Student: The target is the archaeal chemotaxis protein CheY: MVNKIMIVDDDPSINYTIKKGIEGLDSNYKIITVESGKKCLDFLEKNQIPDLIILDIMMPELSGWETFQKIREKLTSDKLPIIFLTARKDQVAEKAGGFLGEDYIEKPIKIEELLERIERVLDRTQQKP

The starting minibinder is: MERLRRAYERLRDPASRRFIEFQSEGEARVRSGEARRAFEAAVVAFLQALDAADESFEELMRQ

How does it sit?

Tutor: Every structure and outcome here is computed, with no binding measured. Two binder helices meet CheY. Helix 1 lies along the target's Q91, V92, K95, A96 and F99. Helix 2 covers a hydrophobic patch around target W65, F99 and L100, with salt bridges to CheY's R72, D78 and R88. Each round makes replacements in the incumbent, the best binder so far, and is judged against it.

Student: Binder E40 on helix 2 touches target F68, F99 and L100 and forms a salt bridge with R72. True or false: E40Y strengthens binding.

Tutor: False; predicted binding gets weaker. The binder has no reliable placement, so its new contacts are unknown. Losing the charge that pairs with target R72 is a plausible cause.

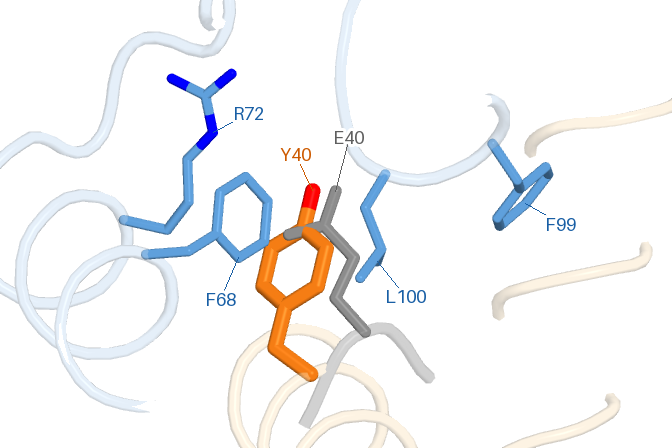
E40Y near target F68, R72, F99 and L100, with the old side chain gray, the new one orange and target residues blue. Only one of the repeated predictions is pictured each time, with dashes for its possible hydrogen bonds; a bond that most other predictions lack is treated as absent in the text.

Student: R36 on helix 2 rests on target F99 and hydrogen-bonds to its backbone, close to the like-charged R72. Is R36Y favourable or unfavourable?

Tutor: Unfavourable, in the prediction, and the pose is uncertain. Arginine's backbone hydrogen bond may be worth more than relief from charge repulsion.

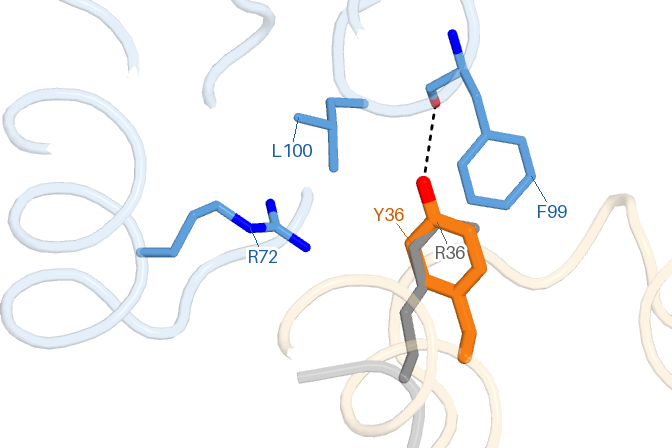
R36Y beside target R72, F99 and L100.

Student: F39 on helix 2 also touches target F99. Before I order F39L, does it hurt binding?

Tutor: No, it is predicted to help, and it joins the incumbent. Leucine still meets F99. Binder V43 gains target A96, while binder F19 and L50 leave V92 and binder Q23 stops packing against A96. The smaller side chain may let the helices settle differently.

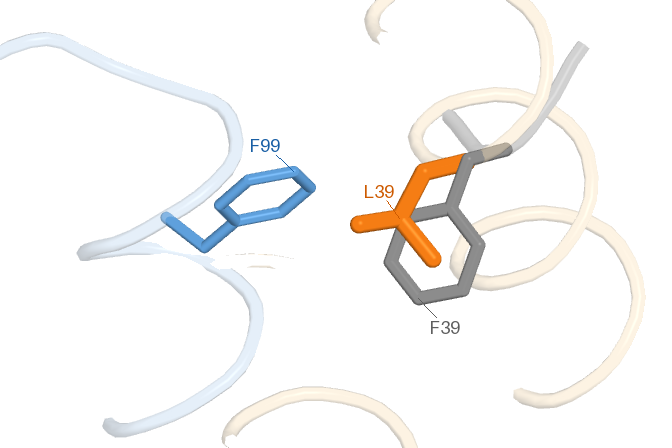
F39L beside target F99.

Student: V43 on helix 2 now sits against target A96, F99 and L100. True or false: V43Y strengthens binding.

Tutor: False; modelled binding weakens. Tyrosine has the same neighbours, and binder R12 gains a salt bridge to target D90, but binder E40 loses F99. The ring probably crowds this spot.

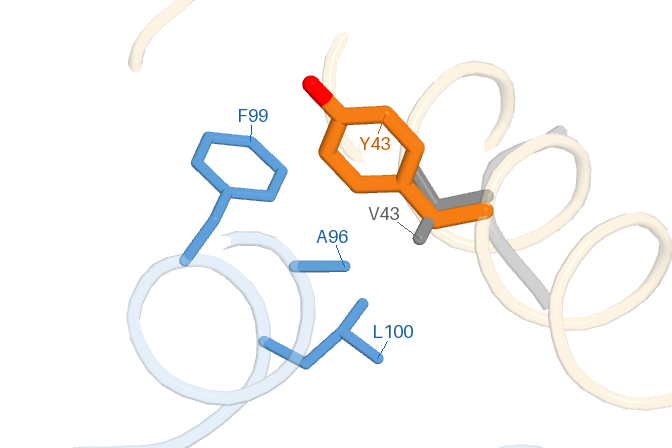
V43Y among target A96, F99 and L100.

Student: R36 holds target F99, and V44 on the same helix touches target W65, Q69 and L100. Is R36F with V44I favourable or unfavourable?

Tutor: Strongly unfavourable, as computed. There is no trustworthy pose to inspect. A lost hydrogen bond or extra bulk could be responsible, but the two replacements cannot be separated.

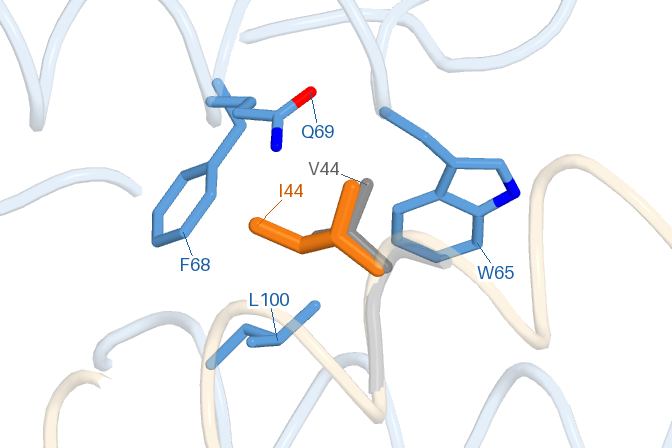
V44I near target W65, F68, Q69 and L100.

Student: L47 on helix 2 contacts target W65 and A96. Before L47M goes on the order sheet, does it hurt?

Tutor: No, predicted binding improves greatly, and it is carried forward. Methionine keeps both contacts and adds target V92 and A93, while binder S16 also meets V92. Its longer, flexible chain probably fills this hydrophobic surface better than branched leucine.

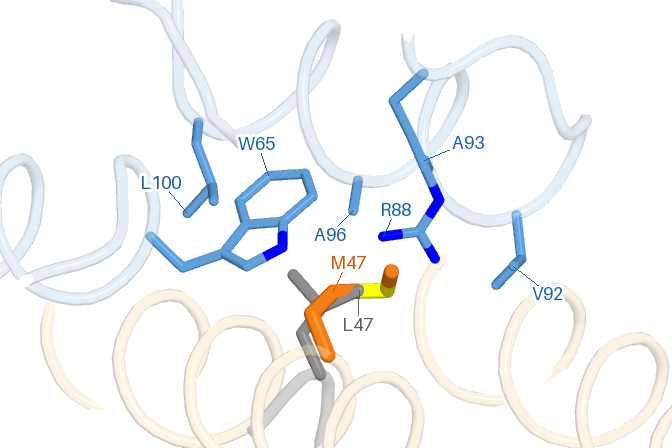
L47M among target W65, V92, A93 and A96.

Student: Back to R36 and its hold on target F99. True or false: R36W strengthens binding.

Tutor: False; binding is expected to be much weaker, and the binder's placement is unresolved. Every aromatic tried here appears in a losing design, suggesting that rings cannot reproduce arginine's reach and hydrogen bonding.

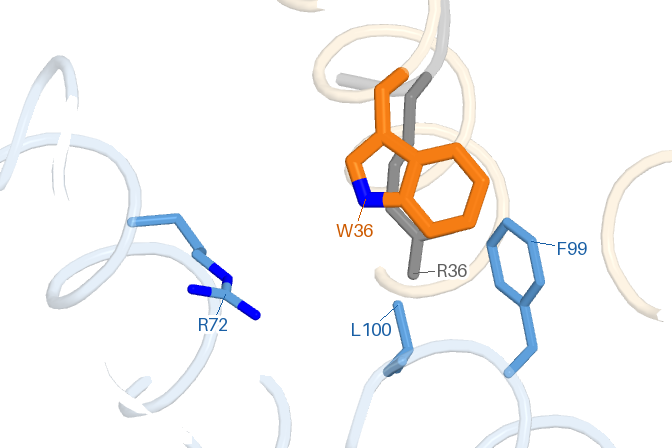
R36W beside target R72, F99 and L100.

Student: E27 on helix 1 leans on target F99. State whether E27Y is favourable or unfavourable.

Tutor: Very unfavourable, by prediction. Tyrosine still touches F99, but binder E40 no longer does. The ring may disturb how neighbouring side chains share that target residue.

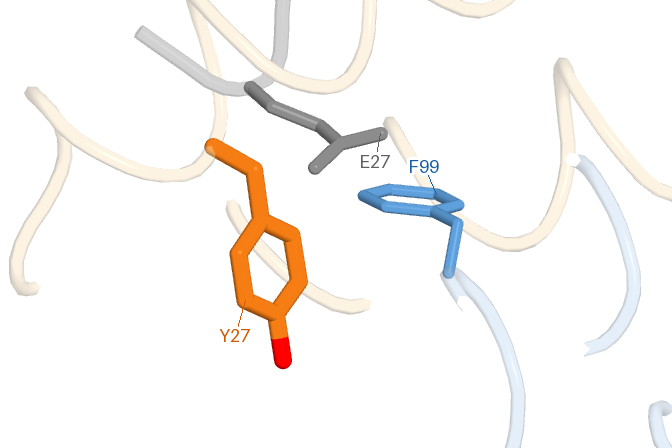
E27Y beside target F99.

Student: E27 touches target F99, while D51 on helix 2 hydrogen-bonds to target W65 and pairs with R88. Before I order E27R with D51E, do they hurt?

Tutor: Yes, modelled binding suffers badly. E51 keeps both interactions and packs against R88, but R27 has no stable partner. Binder R37 gains a hydrogen bond to target L75's backbone, while binder I20 and E40 lose V92 and F99, respectively. The charge reversal is a suspect, though it is not isolated.

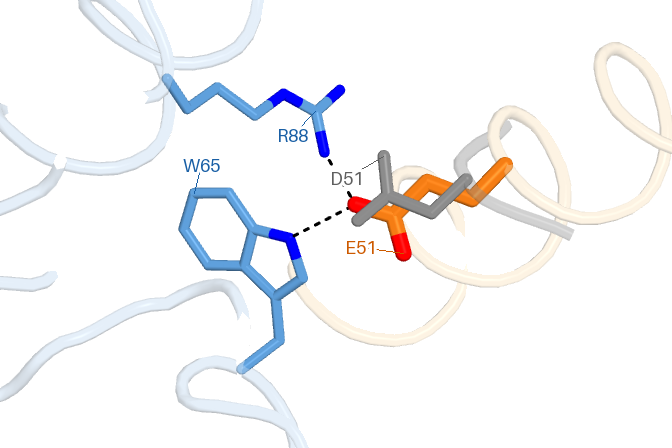
D51E beside target W65 and R88.

Student: Q48 on helix 2 only grazes target W65, E66 and Q69, and D51 holds W65 and R88. Is Q48F with D51E favourable or unfavourable?

Tutor: Unfavourable, as modelled. F48 rests against target E66, and E51 retains its partners. These contacts don't explain the decline.

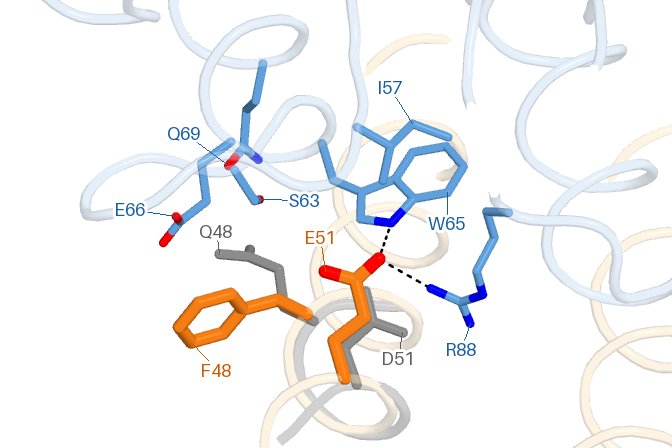
Q48F and D51E near target W65, E66, Q69 and R88.

Student: S16 on helix 1 touches target V92. True or false: S16V strengthens binding.

Tutor: False; predicted binding falls sharply. Valine makes no lasting contact, and binder I20 loses target V92 and K95, although binder L50 regains V92. A branched side chain here may shift helix 1.

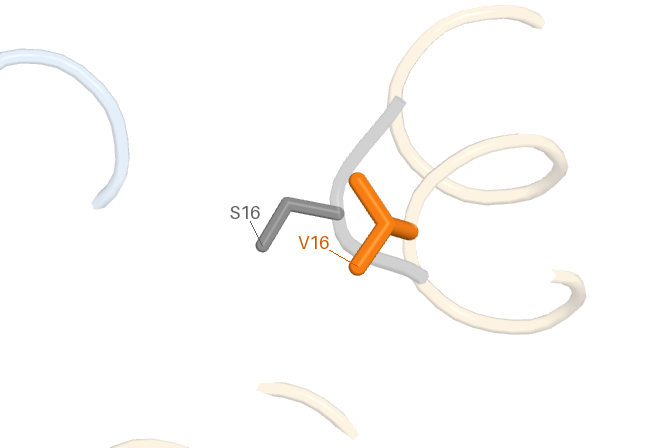
S16V, with the old binder overlaid on the new pose and no target residue near enough to draw.

Student: R37 on helix 2 lies against target R72, hydrogen-bonds to its backbone and pairs with D78; D51 holds target W65 and R88. Before I order R37L with D51E, do they hurt?

Tutor: Yes, computed binding suffers greatly, and no dependable pose emerges. Leucine cannot make arginine's polar interactions, which may matter, but D51E could contribute too.

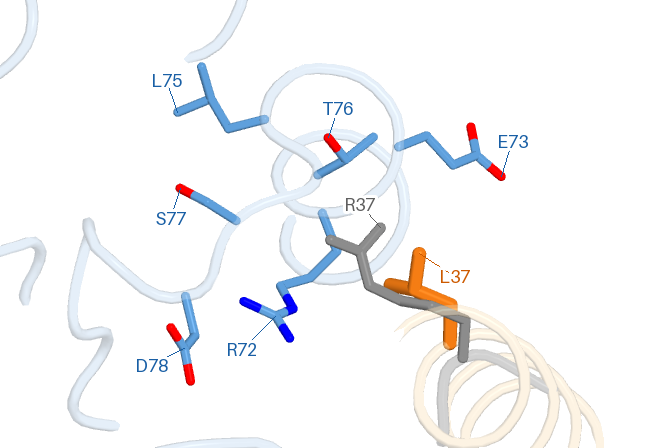
R37L near target R72, L75 and D78.

Student: Q23 on helix 1 hydrogen-bonds to target K95's backbone and touches F99. True or false: Q23H strengthens binding.

Tutor: False; it is predicted to be far weaker. Histidine loses the hydrogen bond and merely brushes F99. Binder I20 trades target V92 for A96, and binder E40 loses F99. Glutamine's reach to the backbone probably helps position helix 1.

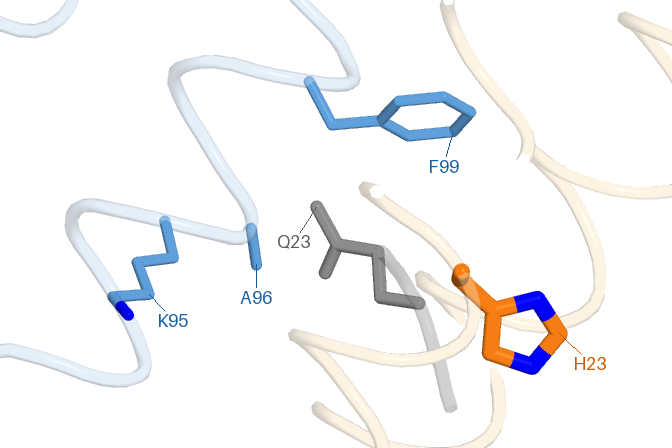
Q23H near target K95, A96 and F99.

Student: Returning to E27, against target F99: is E27T favourable or unfavourable?

Tutor: Strongly unfavourable in the model. Threonine keeps F99, binder F19 gains target V92 and A96, and binder R36 bonds to L100's backbone. Yet binder E40 loses F99, as in the other designs that replace E27. Glutamate may support that arrangement, though the contacts hardly explain so large a drop.

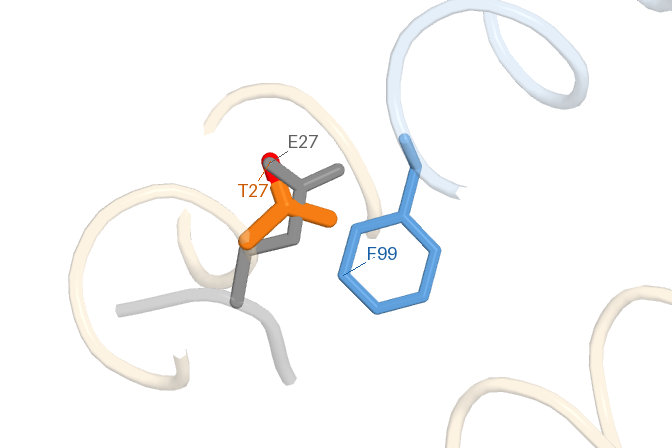
E27T beside target F99.

Student: I20 on helix 1 touches target Q91, V92 and K95, while Q48 skims target W65, E66 and Q69. Before I order I20V with Q48V, do they hurt?

Tutor: No, they are predicted to help, and both enter the incumbent. V20 keeps V92 and K95 but releases Q91, and V48 settles against E66. Compact side chains may fit these spots better, but neither replacement can take the credit alone.

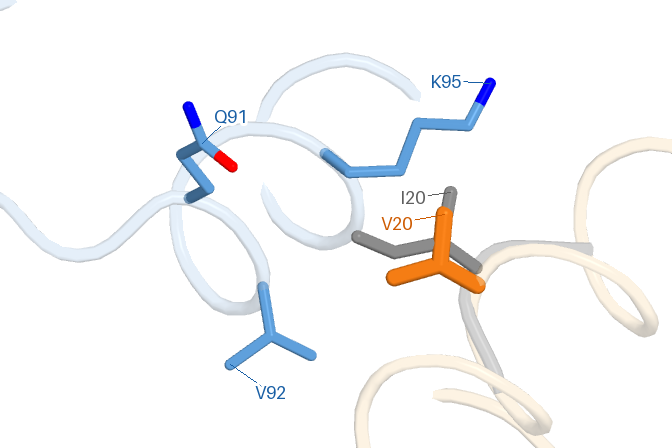
I20V near target Q91, V92 and K95.

Student: S24 on helix 1 now hydrogen-bonds to target K95. True or false: S24R strengthens binding.

Tutor: False; predicted binding is essentially unchanged, so the incumbent stays. Arginine finds no steady partner, and target K95 loses its packing with binder Q23 and a salt bridge with binder E27. Those particular contacts may contribute little.

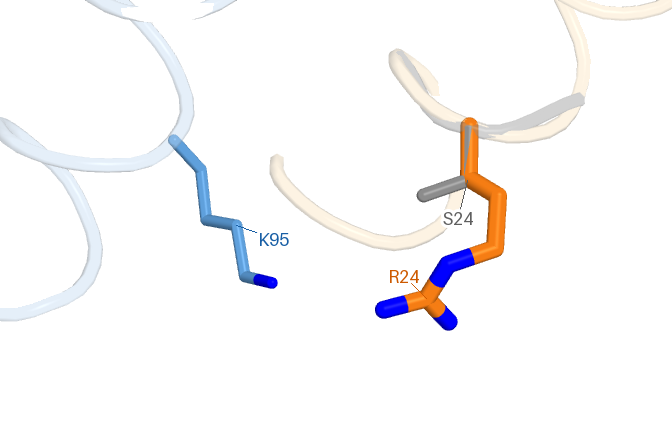
S24R beside target K95.

Student: V20 touches target V92 and K95, and Q23 lies against K95 and bonds to its backbone. Is V20E with Q23F favourable or unfavourable?

Tutor: Unfavourable, as computed. E20 keeps both neighbours and F23 touches target K95 and F99, but the backbone hydrogen bond disappears, as do K95's links to binder S24 and E27. Losing that backbone bond would fit the Q23H result, though V20E may share the blame.

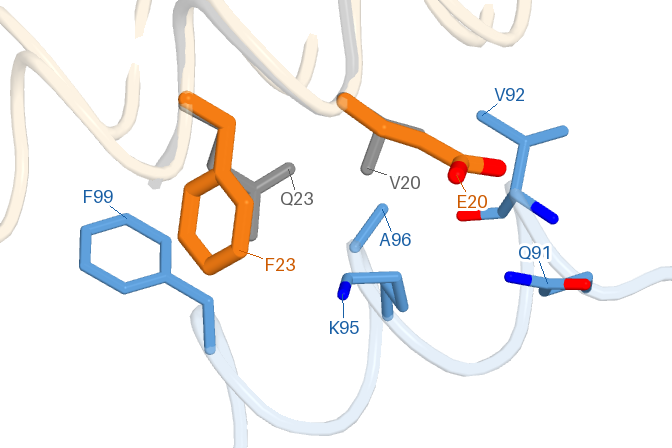
V20E and Q23F near target V92, K95 and F99.

Student: V43 still nestles against target A96, F99 and L100. Before I order V43G, does it hurt?

Tutor: Yes, expected binding suffers severely, and the binder cannot be placed with confidence. Glycine removes the packing side chain and may loosen the helix. With tyrosine also losing, this position seems to need moderate size.

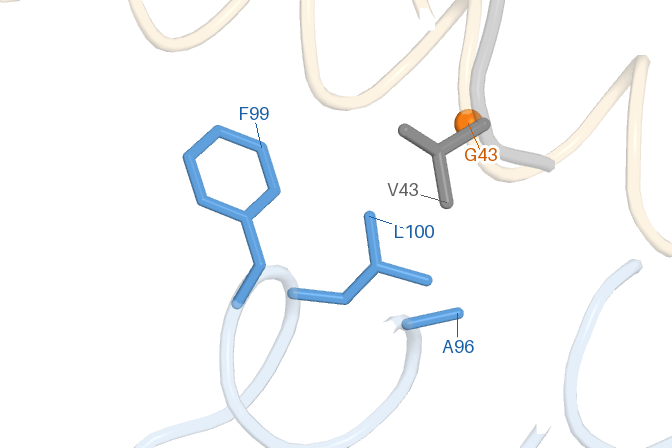
V43G among target A96, F99 and L100.

Student: Which design is best overall?

Tutor: The one carrying I20V, F39L, L47M and Q48V. It has a confidently modelled interface and is predicted to bind far better than the start: MERLRRAYERLRDPASRRFVEFQSEGEARVRSGEARRALEAAVVAFMVALDAADESFEELMRQ

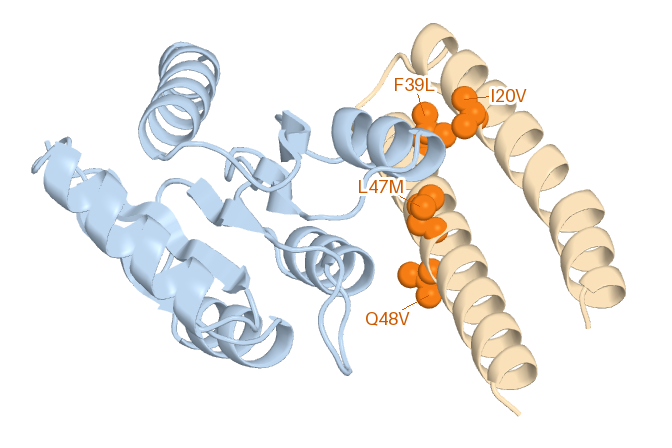
The final complex, with CheY pale blue, the binder pale orange and side chains that differ from the start as orange spheres.

Student: So what does this target want from a binder?

Tutor: The predictions favour medium-sized hydrophobic side chains along helix 2: leucine at 39 against target F99, valine at 43 against A96, F99 and L100, and especially methionine at 47 spanning W65, V92, A93 and A96. Binder V44 adds to that packing, and valines at 20 and 48 are favoured as a pair.

Around this core, they favour keeping the binder's polar residues: Q23 and R36 bonding to the target backbone, E40 pairing with target R72, E27 beside target F99, and a small S16 next to target V92. Binder R37 bonds to target R72's backbone and D51 holds target W65 and R88, though neither is varied alone. Binder position 24 appears more tolerant.

They disfavour aromatic rings at binder positions 23, 27, 36, 40 and 43, glycine at 43, valine at 16 and threonine at 27. Even beside CheY's aromatic F99, a side chain that fits or makes a specific polar contact is predicted to do better than an added ring.